# Side-chain swaps in a nanobody against ras-related protein RABD2a-like

The target, ras-related protein RABD2a-like from Comatulida: MVSIANCPVLKIAVVGDPGVGKTTLLRKFMREDSTLMKSKFTDIQVKYVDRNGHKVKLEIRDTAGLERHRSLTRSYYQGVTSIIFMYDVNNRDSFDNLTKWNDQYTRNCRDPVNSQTLIVGNKRQLTNDTPAVPADTARNFANHLEADFIEVSTSNSFNIDECFFRLVDNFFETHSKRQPGHSSSRVDLNSRPKYKNGYCCL

The starting nanobody, numbered sequentially along its chain: EVQLVESGGGLVQAGGSLRLFCAASGFTVSSYSMAWLRQAPGKRREWVALIFPGGDTTYADSVKDRFTISRDNAKNTVSLQMNSLKPEDTAIYFCARKRKYAPPLWGQGTQVTVSS

Predicted structure:
């Protein structure tokens, strides 16, 4: 009997300057599924999603209150395979600081060659049509890091789910293309995804 | 057909230097994040150095200031200059191409042995 506890798990961290919308992004993604996720015993929020017939457990870390220090510990990044760097499209400093967030992540990530990066630009409110960070500028920066790019709006609930689903979909593309001799470190998922175990694969 | 071929490994005394080379075919090295990994006997494969498409570099703490990753776009190669070598640096060294949506591709590796 296949164990329900072996559902694939993606460990995701969301980082970026204070006030760019990280908490709102996560809250809107979690919706009704997050009633117990504000426990002071965890800074990890859990959601199960169904993508292309596969159930996946997302474990999402928010830097809540730690971003002021810019020095997150190695234990915070332990096991993270997917990182979201978030900035506010109308706050140029929050975009410029992404280089420093990337440096911090790669130095504290045990296996940066097996991680994926998503750059998220937040259109928090449409009050002025003069963007501090044009989309092409951010897309070029993402290409510089070999990262993916998306814009969201936390105020309009635009692309909230898409940024997390993009990370999930990339995982499934990886498994469909995996060679038998290739394996990642122990990041959260088996290198052979052919079994359907665990409590999320009912 | 993407291929990565490592060379330049060998036996070297502690304190010495060695330069590894990675010849890439089937793709342009400057379009991807390229890395060096290593695996010592009985240990997990670990990353050593990474160079982004934009040219920025980052290093594992254990090799920082001793190792330098670089690339030669004209020859389509990546290299690793290793200075002040220690017995702990003994490992098979792999050149790797990071993939945006898949596990990295790596070559067969080249052995580096540092004698005390």
């Amino acid at each position: 009997m296949v164990s329900i506890a072996n559902c694939p798990v993606l460990k995701i961290a969301v980082v970026g300057d204070p006030g760019v919308g990280k908490t709102t992004l996560l809250r809107k993604f979690m919706r009704e599924d997050s009633t117990l996720m504000k426990s002071k015993f965890t800074d990890i929020q859990v959601k199960y999603v169904d993508r292309n017939g596969h159930k996946v457990k997302l474990e999402i870390r928010d830097t809540a209150g730690l971003e002021r220090h810019r020095s997150l510990t190695r234990s915070y990044y332990q096991g993270v395979t997917s990182i979201i760097f978030m900035y506010d499209v109308n706050n140029r400093d929050s975009f410029d600081n992404l280089t420093k967030w990337n440096d911090q992540y790669t130095r504290n990530c045990r296996d940066p060659v097996n991680s994926q990066t998503l750059i998220v630009g937040n259109k928090r409110q449409l009050t002025n049509d003069t963007p501090a960070v044009p989309a092409d500028t951010a897309r070029n920066f993402a290409n510089h890091l070999e990262a993916d790019f998306i814009e969201v709006s936390t105020s309009n609930s635009f692309n909230i789910d898409e940024c997390f689903f993009r990370l999930v979909d990339n995982f499934f593309e990886t498994h469909s293309k995996r060679q038998p001799g290739h394996s990642s470190s122990r990041v959260d998922l088996n290198s052979r995804p052919k079994y359907k175990n665990g409590y999320c694969c009912l | 057909e993407v291929q990565l071929v490592e060379s330049g490994g060998g036996l070297v005394q502690a304190g010495g230097s060695l330069r590894l080379f990675c010849a890439a075919s089937g793709f342009t090295v400057s379009s991807y994040s390229m890395a060096w990994l290593r695996q010592a006997p009985g240990k997990r494969r670990e990353w050593v150095a990474l160079i982004f498409p934009g040219g920025d570099t980052t290093y594992a703490d254990s090799v920082k200031d001793r190792f330098t990753i670089s690339r030669d776009n004209a020859k389509n190669t990546v290299s690793l200059q290793m200075n002040s070598l220690k017995p702990e640096d003994t490992a098979i060294y792999f050149c790797a191409r990071k993939r945006k949506y898949a596990p990295p591709l790596w070559g067969q590796g080249t052995q580096v042995t540092v004698s005390s």

All structures and binding effects described here were computed, and none was measured.

## S33G/G54I

The bottom line on S33G/G54I was poorer predicted binding. In the starting design, which served as the first template, S33 of CDR1 hydrogen-bonded to target E146, and G54 of CDR2 made a backbone hydrogen bond with target H144. The mutant could not be placed reliably on the target. Losing the serine hydroxyl or crowding the backbone contact with isoleucine could each have contributed.

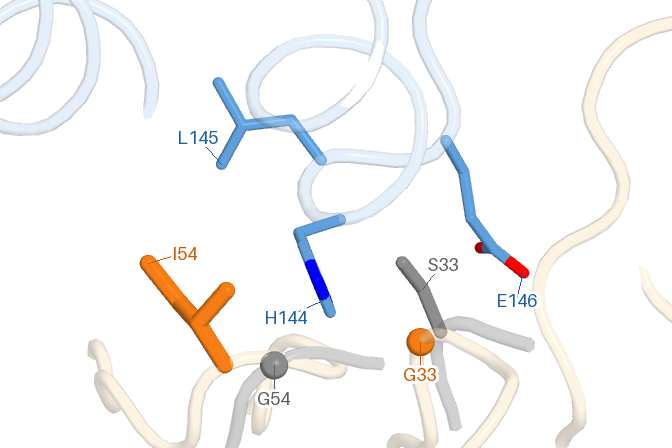
S33G/G54I beside target H144, L145 and E146, with old side chains in gray, new ones in orange and target residues in blue. Here and below, any dashes link polar atoms that lie close in one sampled model; a bond that most other predictions lack is treated as absent in the text.

## S33R

With S33R, the binder was predicted to bind the target much less readily. The small serine had engaged target E146, whereas the arginine mutant had no dependable bound structure. A positive charge near a glutamate looks attractive, but this template may have been unable to accommodate so long a side chain.

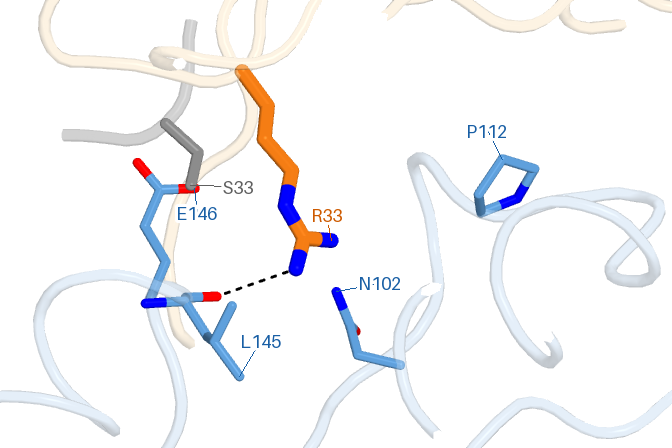
S33R with target N102, P112, L145 and E146.

## T58Y

Carrying T58Y, the binder was greatly improved in predicted binding. T58 of CDR2 had only grazed the target helix bearing D103, T106 and R107. Tyrosine lay against these residues and hydrogen-bonded to D103. Elsewhere, binder L50 met target P112, binder F52 met target T106, and binder K98 bonded to the P112 backbone.

The ring probably filled space that threonine could not reach, while presenting a hydroxyl suited to an aspartate. This mutant became the template.

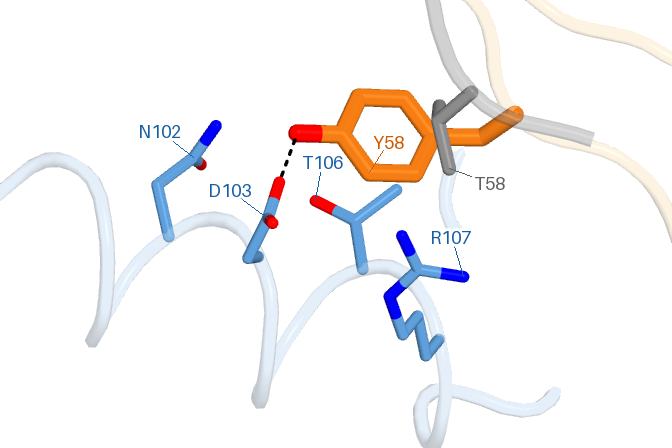
T58Y with target N102, D103, T106 and R107.

## S33N

For S33N, the predicted result was poorer binding. Asparagine kept the backbone hydrogen bond to target E146 but exchanged serine's side-chain bond for one to the backbone of target L145. The binder shifted, and its F52 left target T106. The amide apparently found a partner at some cost to the surrounding fit.

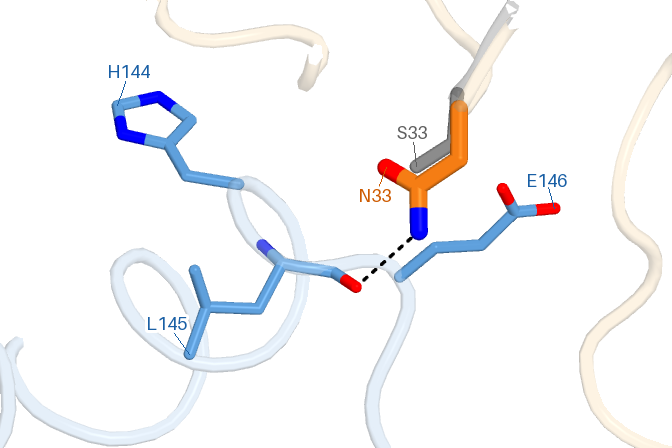
S33N near target H144, L145 and E146.

## L50N

The L50N mutant was expected to bind far less readily than the template. L50 of CDR2 had rested against target P112, and with asparagine there, no trustworthy binding arrangement emerged. A proline ring offers a nonpolar surface, which suits leucine but would probably leave a buried amide short of hydrogen-bond partners.

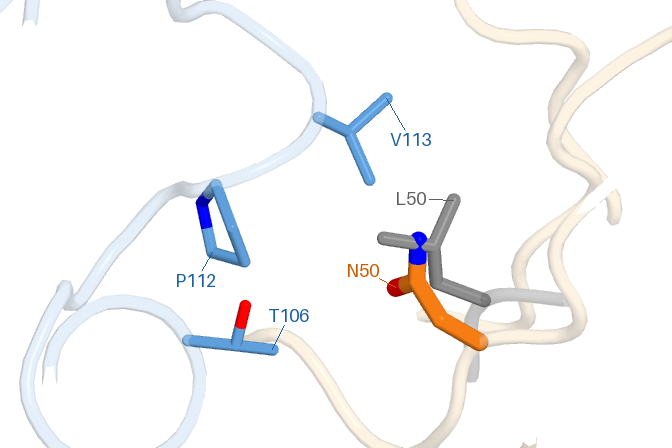
L50N with target T106, P112 and V113.

## Y32R

Relative to the template, Y32R improved predicted binding. Y32 of CDR1 had made only marginal contact with target E146, but arginine formed a salt bridge with it. Binder K100 also gained a hydrogen bond to target N143, while binder S33 lost its bonds to E146. The charge pairing seems to have outweighed that loss, and the template now carried Y32R/T58Y.

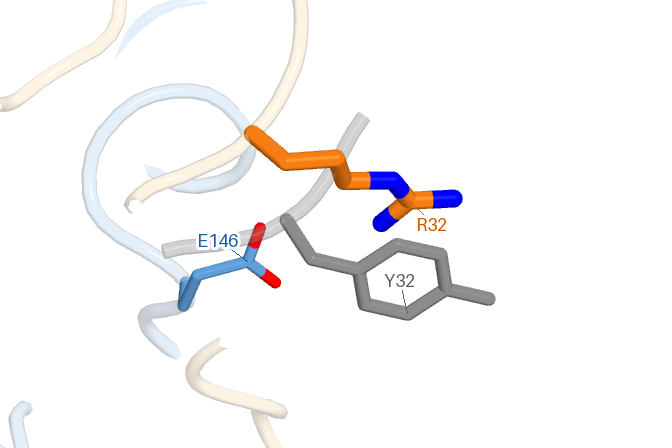
Y32R and target E146.

## Y58W

The verdict on Y58W was much poorer predicted binding. Binder Y58 had covered target D103, T106 and R107 and hydrogen-bonded to D103, but the position of the tryptophan mutant on the target was uncertain. Tryptophan is wider and lacks the terminal hydroxyl, so shape and polarity may both have been mismatched.

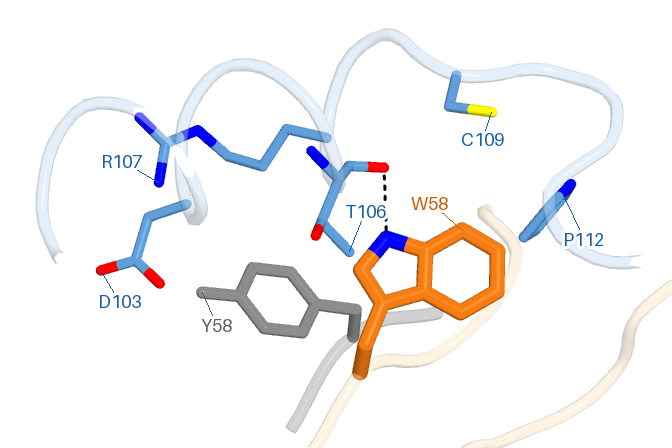
Y58W among target D103, T106, R107, C109 and P112.

## P103H

With P103H, the binder was predicted to bind about as before. P103 of CDR3 had leaned on target T174 and V187. Histidine kept the T174 contact and added a hydrogen bond to its backbone, but left V187. As the binder moved, its S33 regained bonds to target E146, its K100 lost target N143, and its R44 approached the like-charged target R110. Gains and losses apparently cancelled, and the swap was not retained.

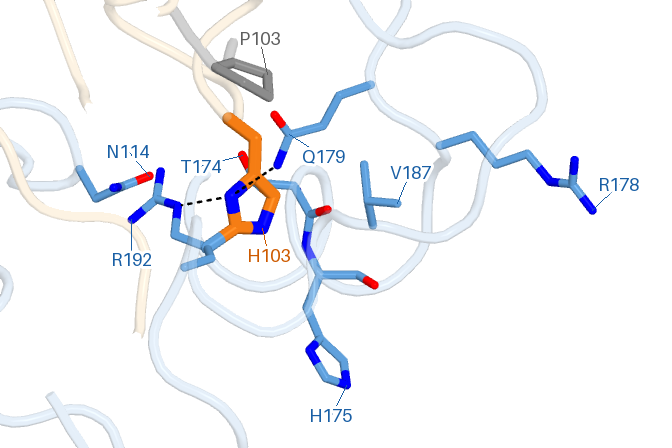
P103H with target N114, T174, V187 and neighboring residues.

## P104S

Carrying P104S, the binder was impaired in predicted binding. P104 of CDR3 had nestled against target V113 and N114, where serine made no lasting contact. The binder shifted, separating its L37 from V113 and breaking the bonds from its K98 and K100 to target P112 and N143. Renewed contacts with target E146 did not compensate. Proline probably supplied both a nonpolar surface and a restraint on the loop.

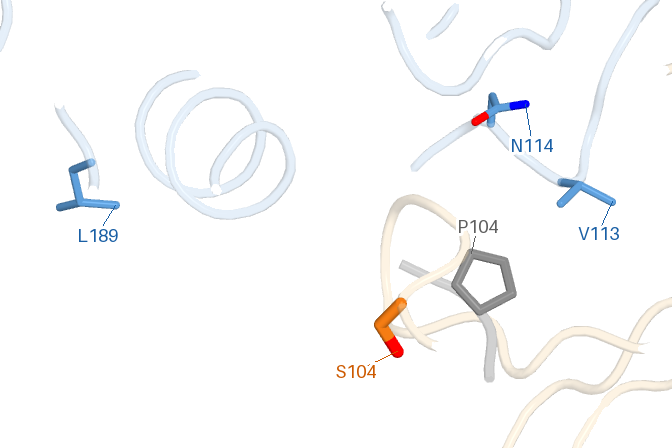
P104S near target V113, N114 and L189.

## R32K/Y58F

R32K/Y58F came out with poorer predicted binding. Lysine at binder position 32 scarcely reached target E146, so the salt bridge disappeared. Phenylalanine at 58 still covered target D103, T106 and R107 but had no hydroxyl to offer D103, and the binder shifted. Both conservative swaps removed a polar interaction, so the loss could not be assigned to either alone.

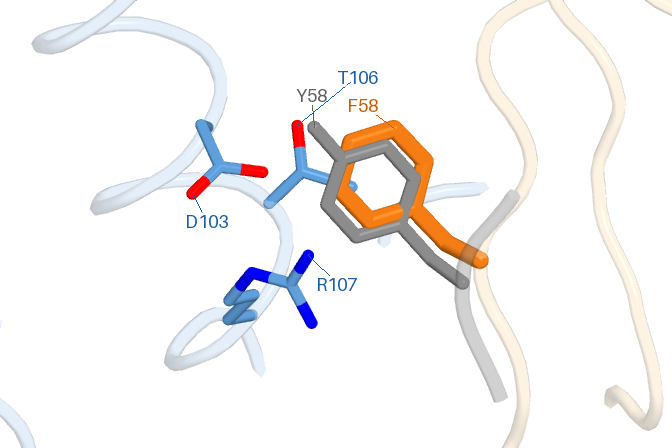
Y58F with target D103, T106 and R107.

## R32H/Y58I

Given R32H/Y58I, the binder was expected to bind much less readily. Histidine replaced the salt bridge to target E146 with a hydrogen bond. Isoleucine touched target T106 and P112 but gave up D103 and R107. In the altered orientation, binder K100 and Y101 also lost target N143 and D148. Weaker charge pairing and reduced coverage of the helix were both plausible causes.

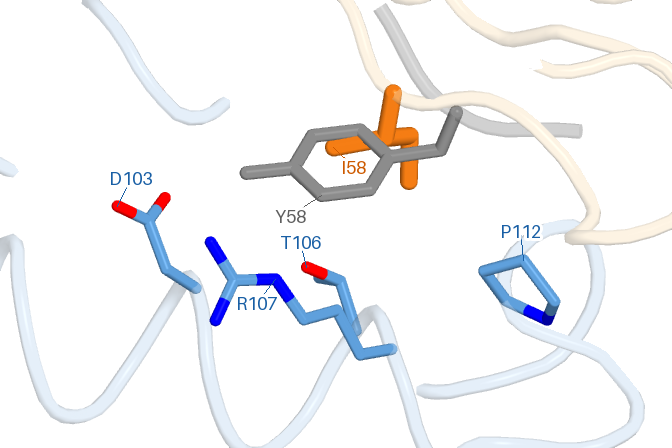
Y58I with target D103, T106, R107 and P112.

## F52M/P104K

Compared with the template, F52M/P104K was impaired in predicted binding. F52 of CDR2 had lain against target L145, whereas methionine only brushed target N102 and T106. Lysine at binder position 104 abandoned target V113 and N114 and sat near the like-charged target K177. The binder shifted and picked up contacts with target D111 and V113, but lost hydrogen bonds to N143 and D148. Lost packing and charge repulsion may have shared the blame.

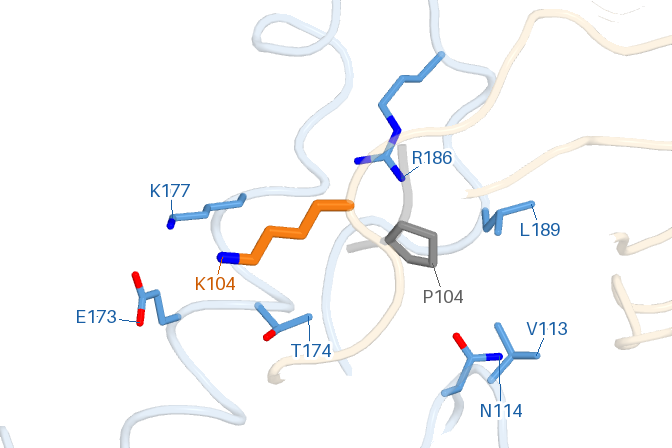
P104K with target V113, N114, K177 and surrounding residues.

## L105M

The upshot of L105M was essentially unaffected predicted binding. L105 of CDR3 had just skimmed target S183, and methionine had no persistent partner. Although the binder moved, this peripheral position seemed to contribute little with either side chain. The template kept leucine.

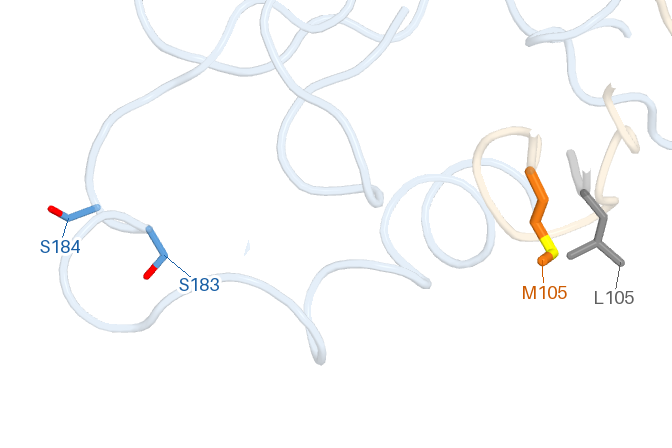
L105M near target S183 and S184.

## A102S

The A102S mutant was modelled as binding about as readily as before. Alanine and serine at this CDR3 position both made only glancing contact with target T174. The added hydroxyl found no hydrogen-bond partner on the target, and the swap was not carried forward.

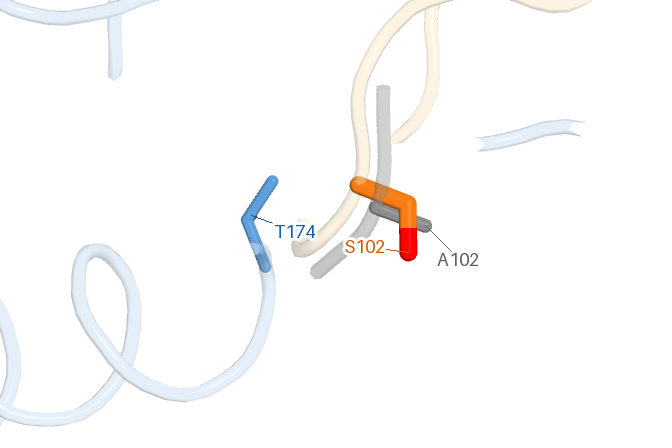
A102S beside target T174.

## K100F

Carrying K100F, the binder was severely impaired in predicted binding. K100 of CDR3 had hydrogen-bonded to target N143 and stretched along E146, A147 and D148. Phenylalanine touched only A147 and D148, and the binder shifted. Other mutants had lost the N143 bond at less cost, so that loss was probably not the whole explanation. A rigid, uncharged ring likely suited this acidic stretch less well than a flexible cation.

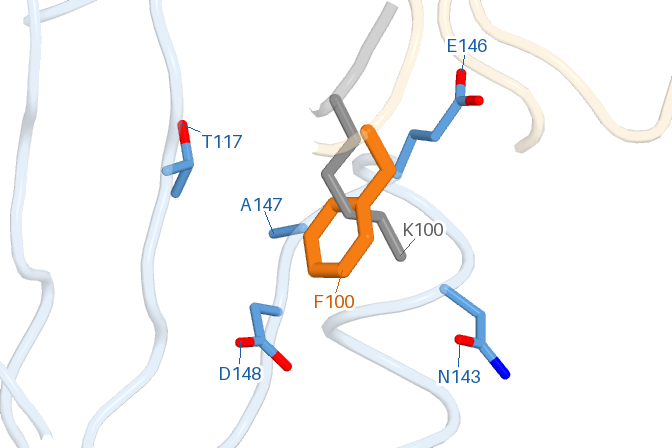
K100F with target T117, N143, E146, A147 and D148.

## Y58P

For Y58P, the prediction was poorer binding. Proline at binder position 58 kept contact with target T106 but lost R107 and D103, including the hydrogen bond. The binder moved, and its W47 and K98 lost their bonds to the backbone of target R110 and P112. Proline presumably lacked the reach to span the helix, though the contacts did not explain why it cost less than tryptophan.

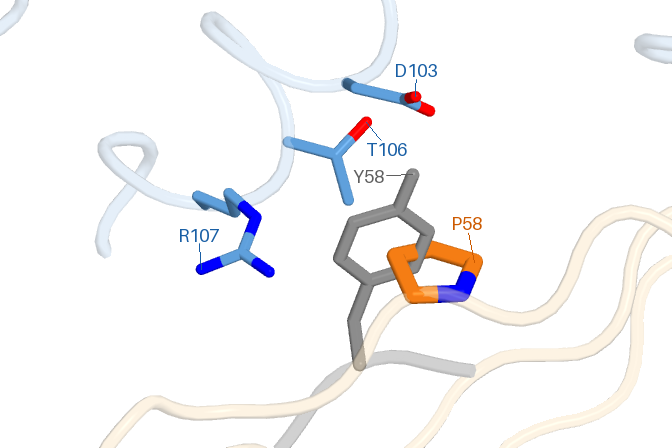
Y58P with target D103, T106 and R107.

## S33R on the Y32R/T58Y template

With S33R added to this template, the binder was predicted to bind much as before. Serine had by now only light contact with target H144 and E146. Arginine lay against target V113 and hydrogen-bonded to P112, S115, L145 and E146, mostly through backbone atoms. The binder shifted, however, losing the salt bridge from its D61 to target R74 and the contact of its L37 with V113.

The swap was not kept. Its contrast with the earlier S33R mutant suggested that tolerance here depended on the rest of the interface.

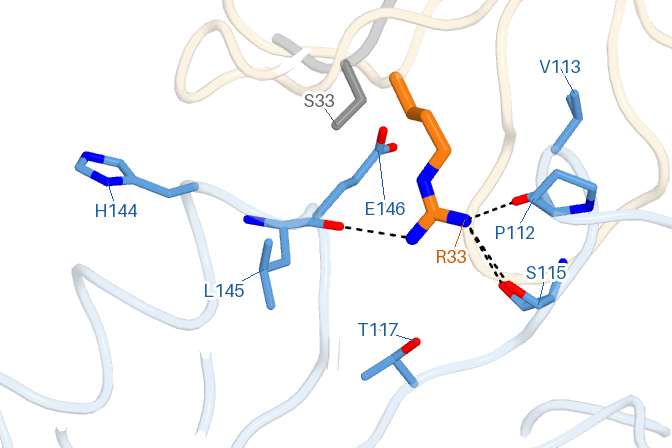
S33R with target P112, V113, S115, L145, E146 and nearby residues.

## Y101G/A102G

Relative to the template, Y101G/A102G improved predicted binding. Y101 of CDR3 had hydrogen-bonded to target D148 and rested against D148 and N170, while binder A102 had grazed target T174. The glycines made only faint contacts around target N170, F171 and E173.

The binder shifted, bringing its R32 against target E146 and restoring the bonds from its S33 to that residue, although some contacts with target R110 and P112 were lost. A slimmer, more flexible loop may have let the rest of the binder seat better, but neither glycine was tested alone. Both were kept.

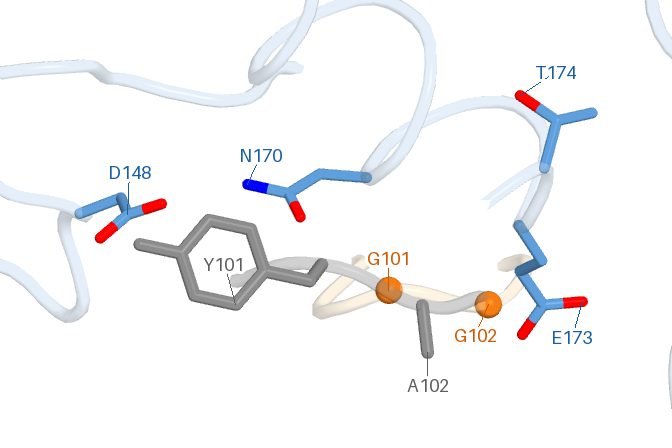
Y101G/A102G with target D148, N170, E173 and T174.

## What the predictions favor

The best design carried Y32R/T58Y/Y101G/A102G. It had a confidently modelled interface and was predicted to bind far better than the starting nanobody.

Its sequence was: EVQLVESGGGLVQAGGSLRLFCAASGFTVSSRSMAWLRQAPGKRREWVALIFPGGDTYYADSVKDRFTISRDNAKNTVSLQMNSLKPEDTAIYFCARKRKGGPPLWGQGTQVTVSS

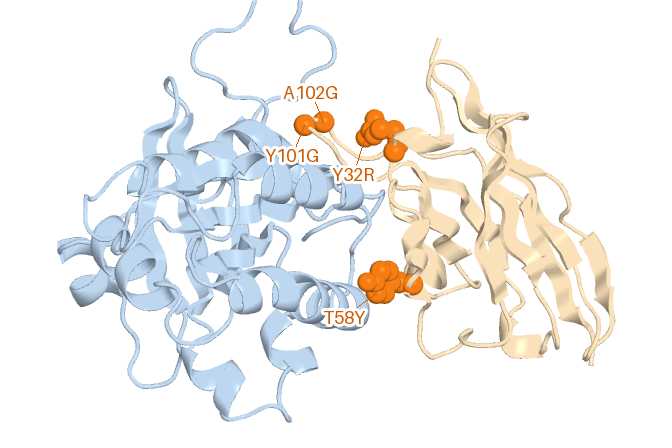
The final complex, with the target in pale blue, the binder in pale orange and side chains that differ from the start as orange spheres.

At the target helix bearing N102, D103, T106 and R107, the predictions favored tyrosine at binder position 58, which combined a flat packing surface with hydrogen bonds to N102 and D103. Around target E146, they favored arginine at 32, a small serine at 33 and lysine at 100. Binder F52 and G54 met the adjacent L145 and H144, though neither was varied alone.

Around target P112 and V113, the models preferred nonpolar side chains, with leucine at binder position 50 and proline at 104. Binder L37, W47, K98 and R99 also engaged this loop, and D61 paired with target R74, but these positions went untested. Glycines at binder positions 101 and 102 were favored as a pair, while the swaps at 103 and 105 made little difference.

The predictions argued against replacing the binder's Y58 or enlarging its S33, against polar residues at 50 or 104, and against an aromatic ring at 100. They favored side chains that matched the target's local shape and charge, since extra hydrogen bonds brought no predicted gain when they came at the expense of contacts elsewhere.